# Fitting a minibinder to a dipeptidylpeptidase IV N-terminal domain-containing protein

A tryptophan sits midway along one of the target's strands, with two isoleucines and a tyrosine close by in the sequence. The target is a dipeptidylpeptidase IV N-terminal domain-containing protein from a Chloroflexota bacterium, and the sequence may be just one domain of it. Every structure and binding outcome here comes from computation, with nothing measured.

Target sequence: MELIKKYISDLKNISWISYDENSDAVYYQENSVEINANKRKSKIFKIDLQTNINSEVTDGDNDSTPKISPDGKNLAYIKKNKISDNLNLNSLIIKDLSNGKETQITSNNQTIATAYDSTGAFNWNNDSSHIAYTYRNIEERDNDSEPYVVNRIRYRQDVLDG

Starting minibinder, 91 residues: SAEEVVARQARRALDAILERLLQMLEGDPEARARMQVELPLQIRHDGREYPLTLVLRLGESEEVYRRKIRRAARVVAANPGRPVVIGPDAQ

In silico complex, binder last:
Amino acid sequence: MELIKKYISDLKNISWISYDENSDAVYYQENSVEINANKRKSKIFKIDLQTNINSEVTDGDNDSTPKISPDGKNLAYIKKNKISDNLNLNSLIIKDLSNGKETQITSNNQTIATAYDSTGAFNWNNDSSHIAYTYRNIEERDNDSEPYVVNRIRYRQDVLDG
Amino acid sequence: SAEEVVARQARRALDAILERLLQMLEGDPEARARMQVELPLQIRHDGREYPLTLVLRLGESEEVYRRKIRRAARVVAANPGRPVVIGPDAQ
């Protein structure tokens, strides 16, 4: 009994809950484990509080850290992307909620550092015009087997040769 | 006041989240009565962020739940940008 209850509670949790007063909606991340595949999933959902409809906002199984812009028009989130057969990146995506168009902000040689605190690795500015984020460049690793620390981010140029 | 806005928005968001969690546990009333959940919430109001986390037992009373929200809202409104954690229930 105790093991089964821990197992159920360990299978799903909810994080990154936010309220958008512009649309009266709740956005959140739902984490789950697929037992048969021994794989973890993270998905982003919305609850529309006017209609009580609960729906997926993004279509990936590795989408995390949803943050709605202060004006309610855009959703920023992290998508784990397969870039090549041996490379996955944590890409920062902005979704235009009016038309569903998504834009990847980070390049294919950048990965977002993830955090579990309430501020995360990125934040919107107050007027929704900017998003500040922390990333690592991965081209200087250029192989699948060895992580290493690279200088990065906060260049005055915001461009790294690499 | 910022406290009143944060409390209202937190209550509205968490009511919806709790309803979903309770539906996921339908058919296991013992788990529903004992399950403890950590609910990290981000509220932005008037250009300020109010990050708060409530640790709730799904079987706790409405009065305890509302008290946790009011307490979290009071603390976080007095300290904008500084995360606050309320719970687990100390009763």
């Amino acid at each position: 009994m105790e093991l089964i209850k821990k197992y159920i509670s360990d299978l799903k949790n909810i994080s990154w809950i936010s309220y958008d007063e512009n649309s009266d909606a709740v956005y959140y991340q739902e984490n789950s484990v697929e037992i048969n595949a021994n794989k973890r999933k993270s998905k982003i959902f919305k609850i529309d509080l006017q209609t009580n409809i609960n729906s997926e906002v993004t279509d990936g199984d590795n989408d995390s850290t949803p943050k709605i812009s202060p004006d309610g028009k855009n959703l920023a989130y992290i998508k784990k992307n397969k870039i090549s057969d041996n490379l996955n990146l944590n890409s920062l995506i902005i979704k235009d909620l009016s038309n569903g168009k998504e834009t990847q902000i980070t390049s294919n040689n950048q990965t977002i550092a993830t955090a579990y605190d309430s501020t995360g690795a990125f934040n919107w500015n107050n007027d929704s015009s900017h998003i500040a984020y922390t990333y690592r460049n991965i081209e200087e690793r250029d192989n699948d087997s060895e992580p290493y620390v690279v200088n990065r981010i906060r260049y005055r140029q915001d461009v790294l040769d690499g | 006041s910022a406290e009143e806005v944060v409390a209202r928005q937190a209550r509205r968001a968490l009511d919806a989240i709790l309803e979903r969690l309770l539906q996921m546990l339908e058919g296991d009333p013992e788990a529903r009565a004992r399950m403890q959940v950590e609910l990290p919430l981000q509220i932005r109001h008037d250009g300020r962020e109010y990050p708060l986390t409530l640790v709730l037992r799904l079987g706790e009373s409405e009065e305890v739940y509302r008290r946790k929200i009011r307490r979290a809202a009071r603390v976080v409104a007095a300290n904008p940008g500084r995360p606050v954690v309320i719970g687990p229930d100390a009763q």

The binder meets the target mainly through its first helix and first strand. Each candidate makes two swaps in the running best, which is initially the starting design. Swap positions always refer to the binder.

## What follows from R to H at position 12 and E to S at position 49?

The predicted effect is strongly negative. In the first helix, binder R12 forms a salt bridge with target D24 and lies against target Y19 and L49, while binder E49 only grazes target N123. The candidate has no reliable placement on the target. Histidine is shorter than arginine and usually uncharged, so a lost salt bridge is a plausible cause.

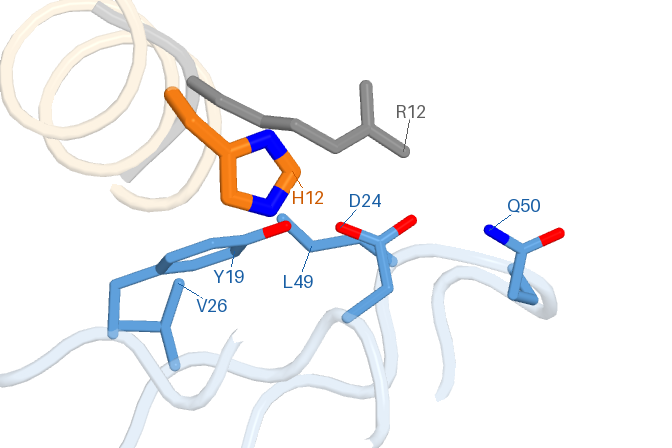
R to H at position 12, laid onto the earlier pose near target Y19, D24 and L49, with the old side chain gray, the new one orange and target residues blue. These views use one predicted model apiece and draw its polar contacts as dashes; the text follows the consensus of the predictions, so the two can differ.

## How about D to N at position 28 and E to Q at position 30?

The candidate scores about level with the running best, which stays. Binder D28, in a loop, makes no lasting contact, and binder E30, in the second helix, just brushes target K5. Neither amide engages the target, suggesting that these two charges contribute little.

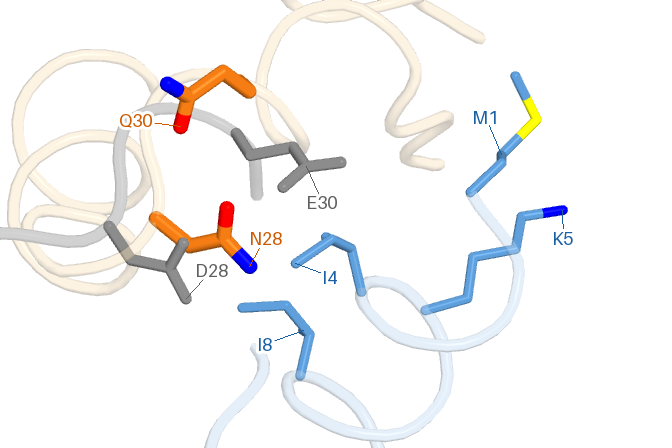
D to N at position 28 and E to Q at position 30, with target I4, K5 and I8.

## What comes of A to I at position 16 and L to W at position 21?

A large loss is predicted. Binder A16 rests against target I47 and binder L21 against target I14, but the candidate finds no dependable pose. Both swaps add bulk to the contact face of the first helix, and either could crowd a close fit.

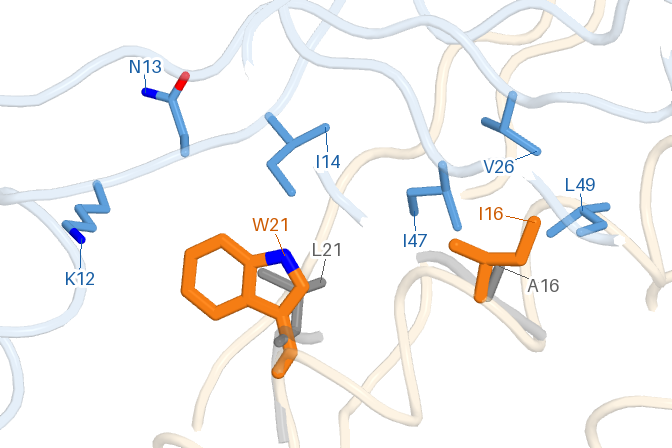
A to I at position 16 and L to W at position 21, laid onto the earlier pose near target I14 and I47.

## What happens with R to D at position 12 and E to L at position 30?

This is expected to hurt badly, and no trustworthy complex emerges. Binder position 30 has little contact to lose, whereas D12 would put a negative charge where arginine pairs with the negative target D24. Repulsion is a reasonable suspect.

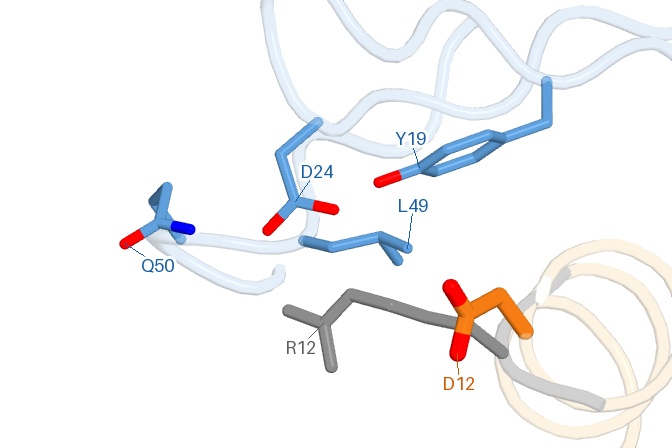
R to D at position 12, laid onto the earlier pose near target Y19, D24 and L49.

## What about M to L at position 35 and P to D at position 40?

The candidate scores far below the running best. The binder's loop residue M35 lies against target S9, whereas L35 merely grazes target D10. In the first strand, binder D40 keeps proline's contact with target S15 and its backbone hydrogen bond to target I17. Binder R12 also stops packing against target D24. Partly burying a carboxylate could be costly, but these modest contact changes do not explain so large a drop.

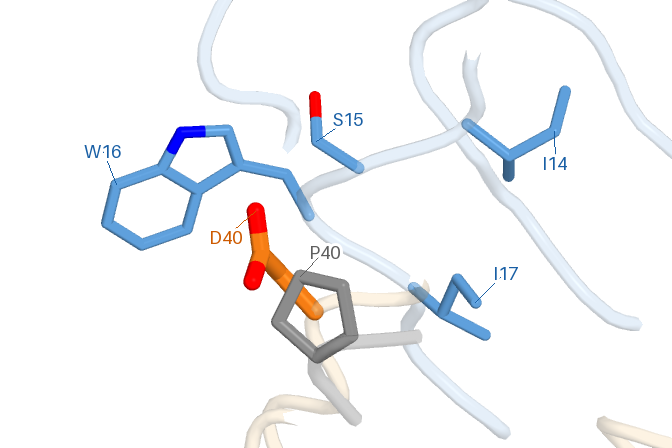
P to D at position 40, with target S15, W16 and I17.

## Where do R to Y at position 12 and A to D at position 31 lead?

They give what is expected to be a much weaker binder. Binder Y12 still touches target L49 and hydrogen-bonds to target D24, but cannot form a salt bridge. Binder D31 loses alanine's contact with target K5, and the binder shifts on the target. A neutral hydrogen bond may be a poor substitute for the charge pair, though both swaps could contribute.

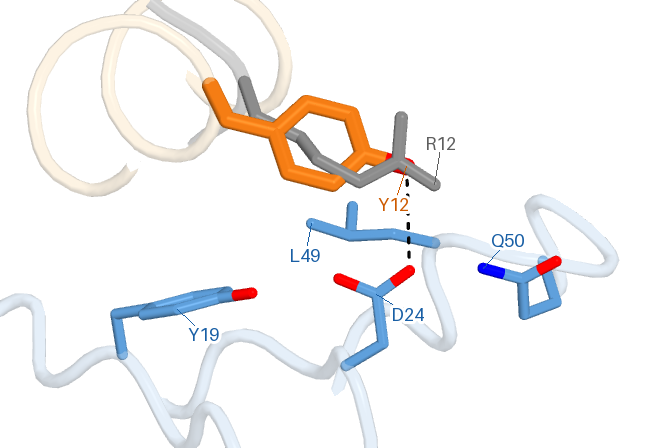
R to Y at position 12, with target Y19, D24 and L49.

## What do L to M at position 39 and Q to I at position 42 do?

Their predicted effect is sharply negative. Binder L39 lies against target I17, while binder Q42 pairs backbone to backbone with that residue and hydrogen-bonds to the backbone of target S118. The binder moves, and neither new residue holds a contact. Isoleucine lacks glutamine's polar tip, which may help keep the strands aligned.

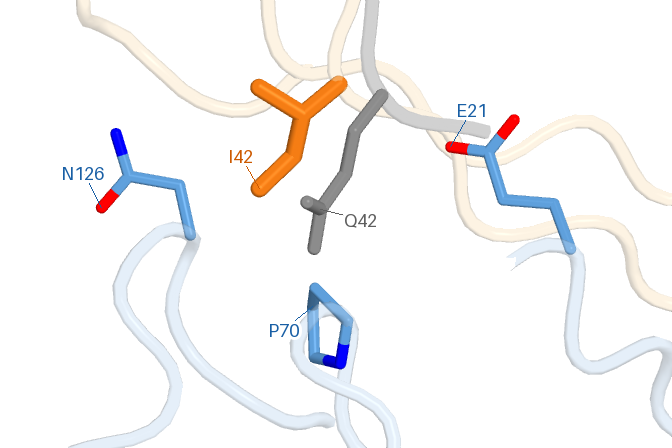
Q to I at position 42, with the old binder laid onto the new pose near target E21, P70 and N126.

## What follows from Q to R at position 9 and D to N at position 28?

The pair is expected to help, and both swaps enter the running best. In the first helix, binder R9 keeps glutamine's packing against target Y19 and turns its hydrogen bond with target E21 into a salt bridge. Binder N28 has no stable contact. Elsewhere, binder R20 gains target I47 but loses its hydrogen bond to target Y28, and binder M24 reaches target I14. The new charge pair is an appealing explanation, although it is not tested alone.

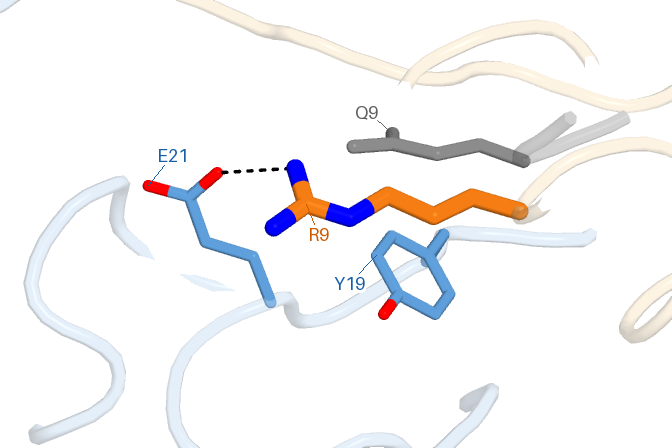
Q to R at position 9, with target Y19 and E21.

## How about R to Q at position 20 and E to P at position 30?

A heavy loss is predicted. From the first helix, binder R20 lies across target I14 and I47 and forms a salt bridge with target E30. Q20 keeps the I47 contact and hydrogen-bonds to target N54, but gives up the other two partners. Binder P30 hardly reaches target Y7, yet proline could also disturb the second helix.

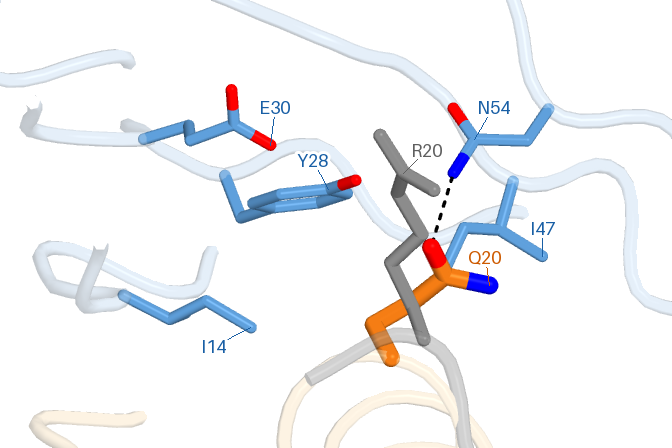
R to Q at position 20, with target I14, E30, I47 and N54.

## What comes of N to D at position 28 and L to F at position 41?

The predicted effect is roughly neutral, and neither swap is kept. Binder D28 gains a hydrogen bond to target S9, while F41, in the first strand, adds target Y19 to leucine's contact with target I17. Binder R44 and E49 lose hydrogen bonds to target N123, so gains and losses may cancel.

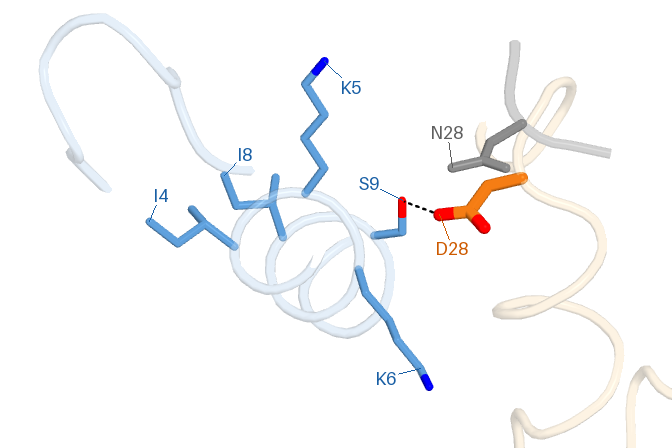
N to D at position 28, with target K5, K6 and S9.

## What happens with R to M at position 9 and P to A at position 40?

The candidate scores well below the running best and cannot be placed with confidence. Binder M9 has no charge to pair with target E21. Binder A40 could still hydrogen-bond to target I17 through its backbone, but offers target S15 less surface and lacks proline's rigidity. Either change could be responsible.

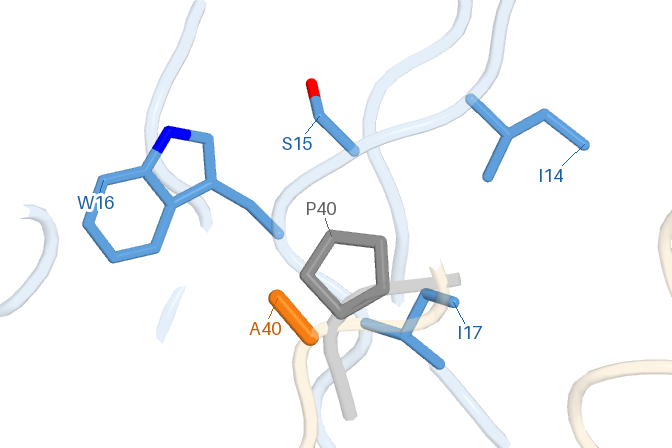
P to A at position 40, laid onto the earlier pose near target S15, W16 and I17.

## What about R to H at position 20 and M to S at position 24?

This is expected to be a weaker binder. Binder H20 touches target I47 and hydrogen-bonds to target Y28 and N54, but loses target I14 and the salt bridge to target E30. Binder M24 lies against target K12, I14 and E30, whereas the small S24 holds none of them. Both swaps withdraw from target I14, and the new hydrogen bonds apparently do not compensate.

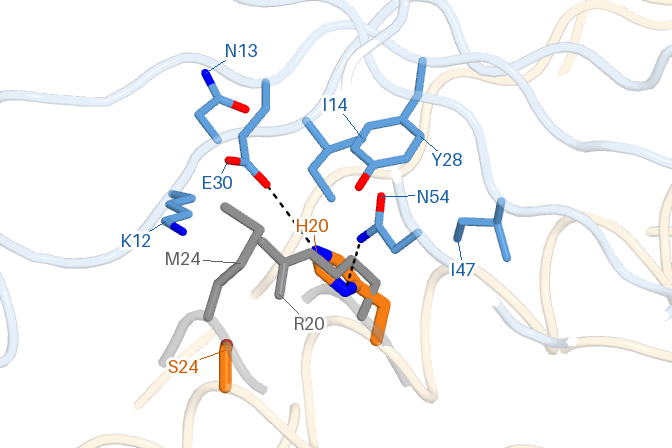
R to H at position 20 and M to S at position 24, with target K12, I14, Y28, E30 and I47.

## Where do R to F at position 12 and N to V at position 28 lead?

The predicted effect is severely negative, with no convincing pose. In the running best, binder R12 bonds to both target D24 and the backbone of target L49, and phenylalanine can do neither. Binder N28 has no firm contact to lose, which points toward position 12, though valine might alter the loop.

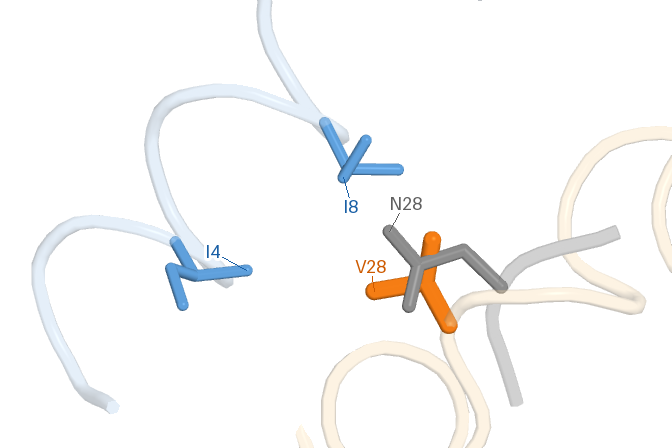
N to V at position 28, laid onto the earlier pose near target I4 and I8.

## What do R to M at position 12 and R to L at position 20 do?

They are expected to hurt greatly, and the candidate has no reliable pose. Methionine and leucine can mimic arginine's greasy stem but not its charged tip. The salt bridges to target D24 and E30 both become impossible, which probably outweighs any packing they offer.

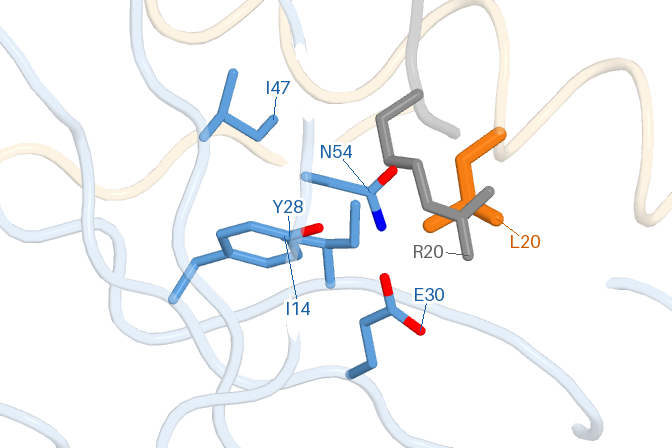
R to L at position 20, laid onto the earlier pose near target I14, E30 and I47.

## What follows from R to Q at position 9 and M to L at position 24?

Little change is predicted, and the running best stands. Binder Q9 still touches target Y19 and hydrogen-bonds to target E21. Binder L24 keeps methionine's packing against target K12, I14 and E30, without the backbone hydrogen bond to K12. Unless leucine offsets a loss, position 9 seems to manage with a polar partner for target E21, which tempers the credit due to the salt bridge.

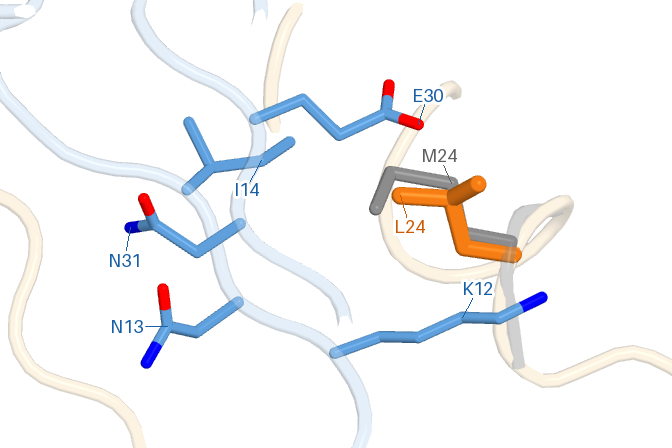
M to L at position 24, with target K12, I14 and E30.

## How about P to F at position 40 and P to L at position 51?

The result is a predicted gain, and this candidate becomes the running best. Binder F40 keeps the backbone hydrogen bond to target I17 and trades target S15 for packing against target W16 and S118. In the second strand, binder L51 reaches target T119, where proline has no lasting contact. Binder L39 also settles against target I14 and I17. Added nonpolar contact and the removal of prolines from strands could both help, and the two swaps cannot be separated.

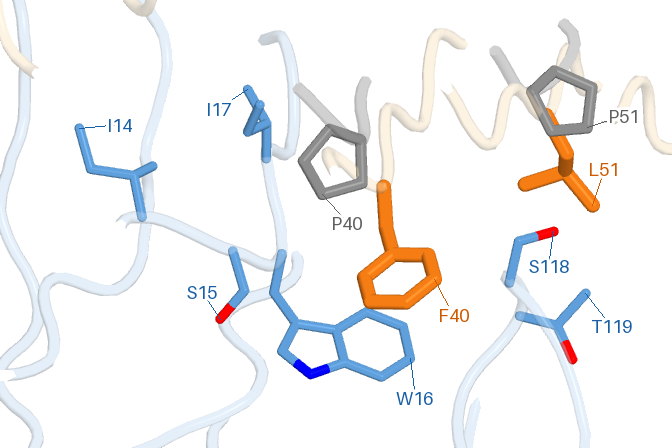
P to F at position 40 and P to L at position 51, with target W16, I17, S118 and T119.

## What comes of L to Y at position 41 and G to E at position 47?

The candidate scores far below the running best. Binder Y41 adds target Y19 to its contact with target I17, while binder E47 rests against target N126 without glycine's backbone hydrogen bond. Binder R9 and Q42 lose hydrogen bonds to target Y19 and S18, respectively. Since phenylalanine at position 41 appears tolerable, suspicion falls on tyrosine's hydroxyl or on the loop losing its flexible glycine.

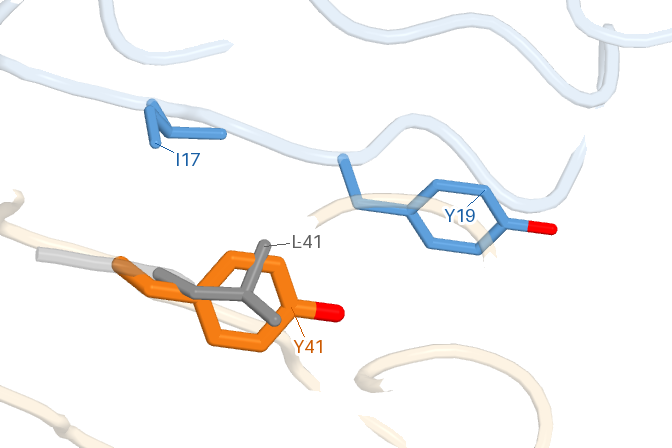
L to Y at position 41, with target I17 and Y19.

## What happens with R to M at position 9 and T to S at position 53?

A steep loss is predicted, and no dependable complex forms. Binder R9 now hydrogen-bonds to target Y19 as well as pairing with target E21, and methionine replaces neither interaction. Binder T53 only skims target S118. Both candidates carrying M9 lose their pose, making it the likelier cause.

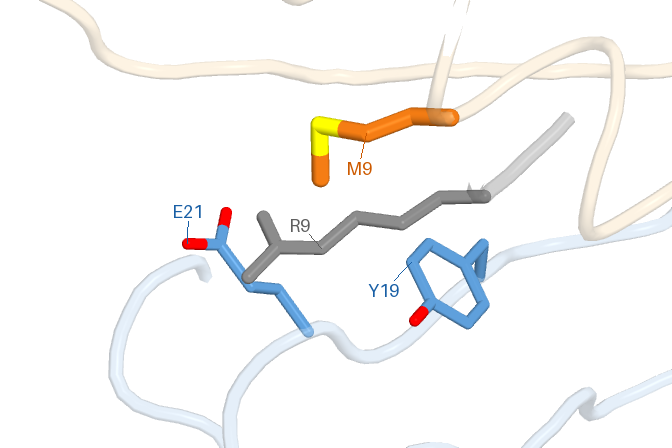
R to M at position 9, with target Y19 and E21.

## Which design comes out on top?

The overall best carries Q to R at position 9, D to N at position 28, P to F at position 40 and P to L at position 51. It is expected to be a stronger binder than the starting design, and its interface is predicted with confidence.

Final sequence: SAEEVVARRARRALDAILERLLQMLEGNPEARARMQVELFLQIRHDGREYLLTLVLRLGESEEVYRRKIRRAARVVAANPGRPVVIGPDAQ

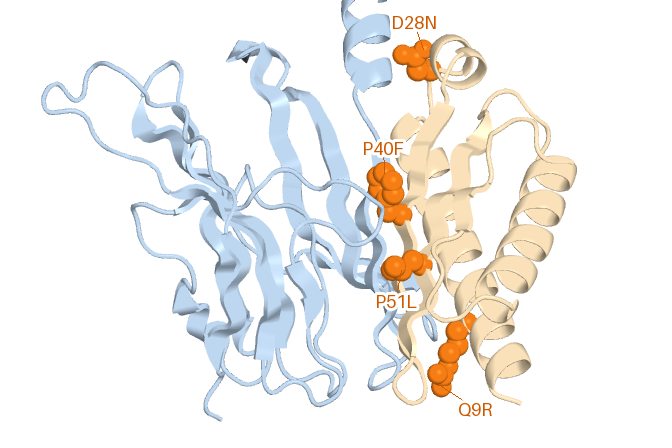
The whole final complex, with the target pale blue, the binder pale orange and side chains that differ from the start as orange spheres.

## What does this target want from a binder?

The swaps all come in pairs, so each preference is an inference. Along the first helix, the predictions favor partners for three target carboxylates: arginine at binder position 12 for D24, arginine at 20 for E30, and arginine or glutamine at 9 for E21. Between them, binder I17 covers target I14, I17, V26 and Y28, with methionine or leucine at binder position 24 extending the nonpolar patch.

In the strands, they favor backbone pairing with target I17 and Y19, supported by binder L39 and Q42, leucine or phenylalanine at 41, and F40 together with L51 against target W16, S118 and T119. Binder R44 and G47 supply hydrogen bonds around target N126.

Predicted losses accompany every tested replacement of binder R12 or R20, methionine at 9, added bulk at 16 and 21, aspartate or alanine at 40, and the paired swaps at 39 and 42 and at 41 and 47. The predictions favor avoiding these, keeping the helix's polar anchors and extending nonpolar contact beside the target's tryptophan.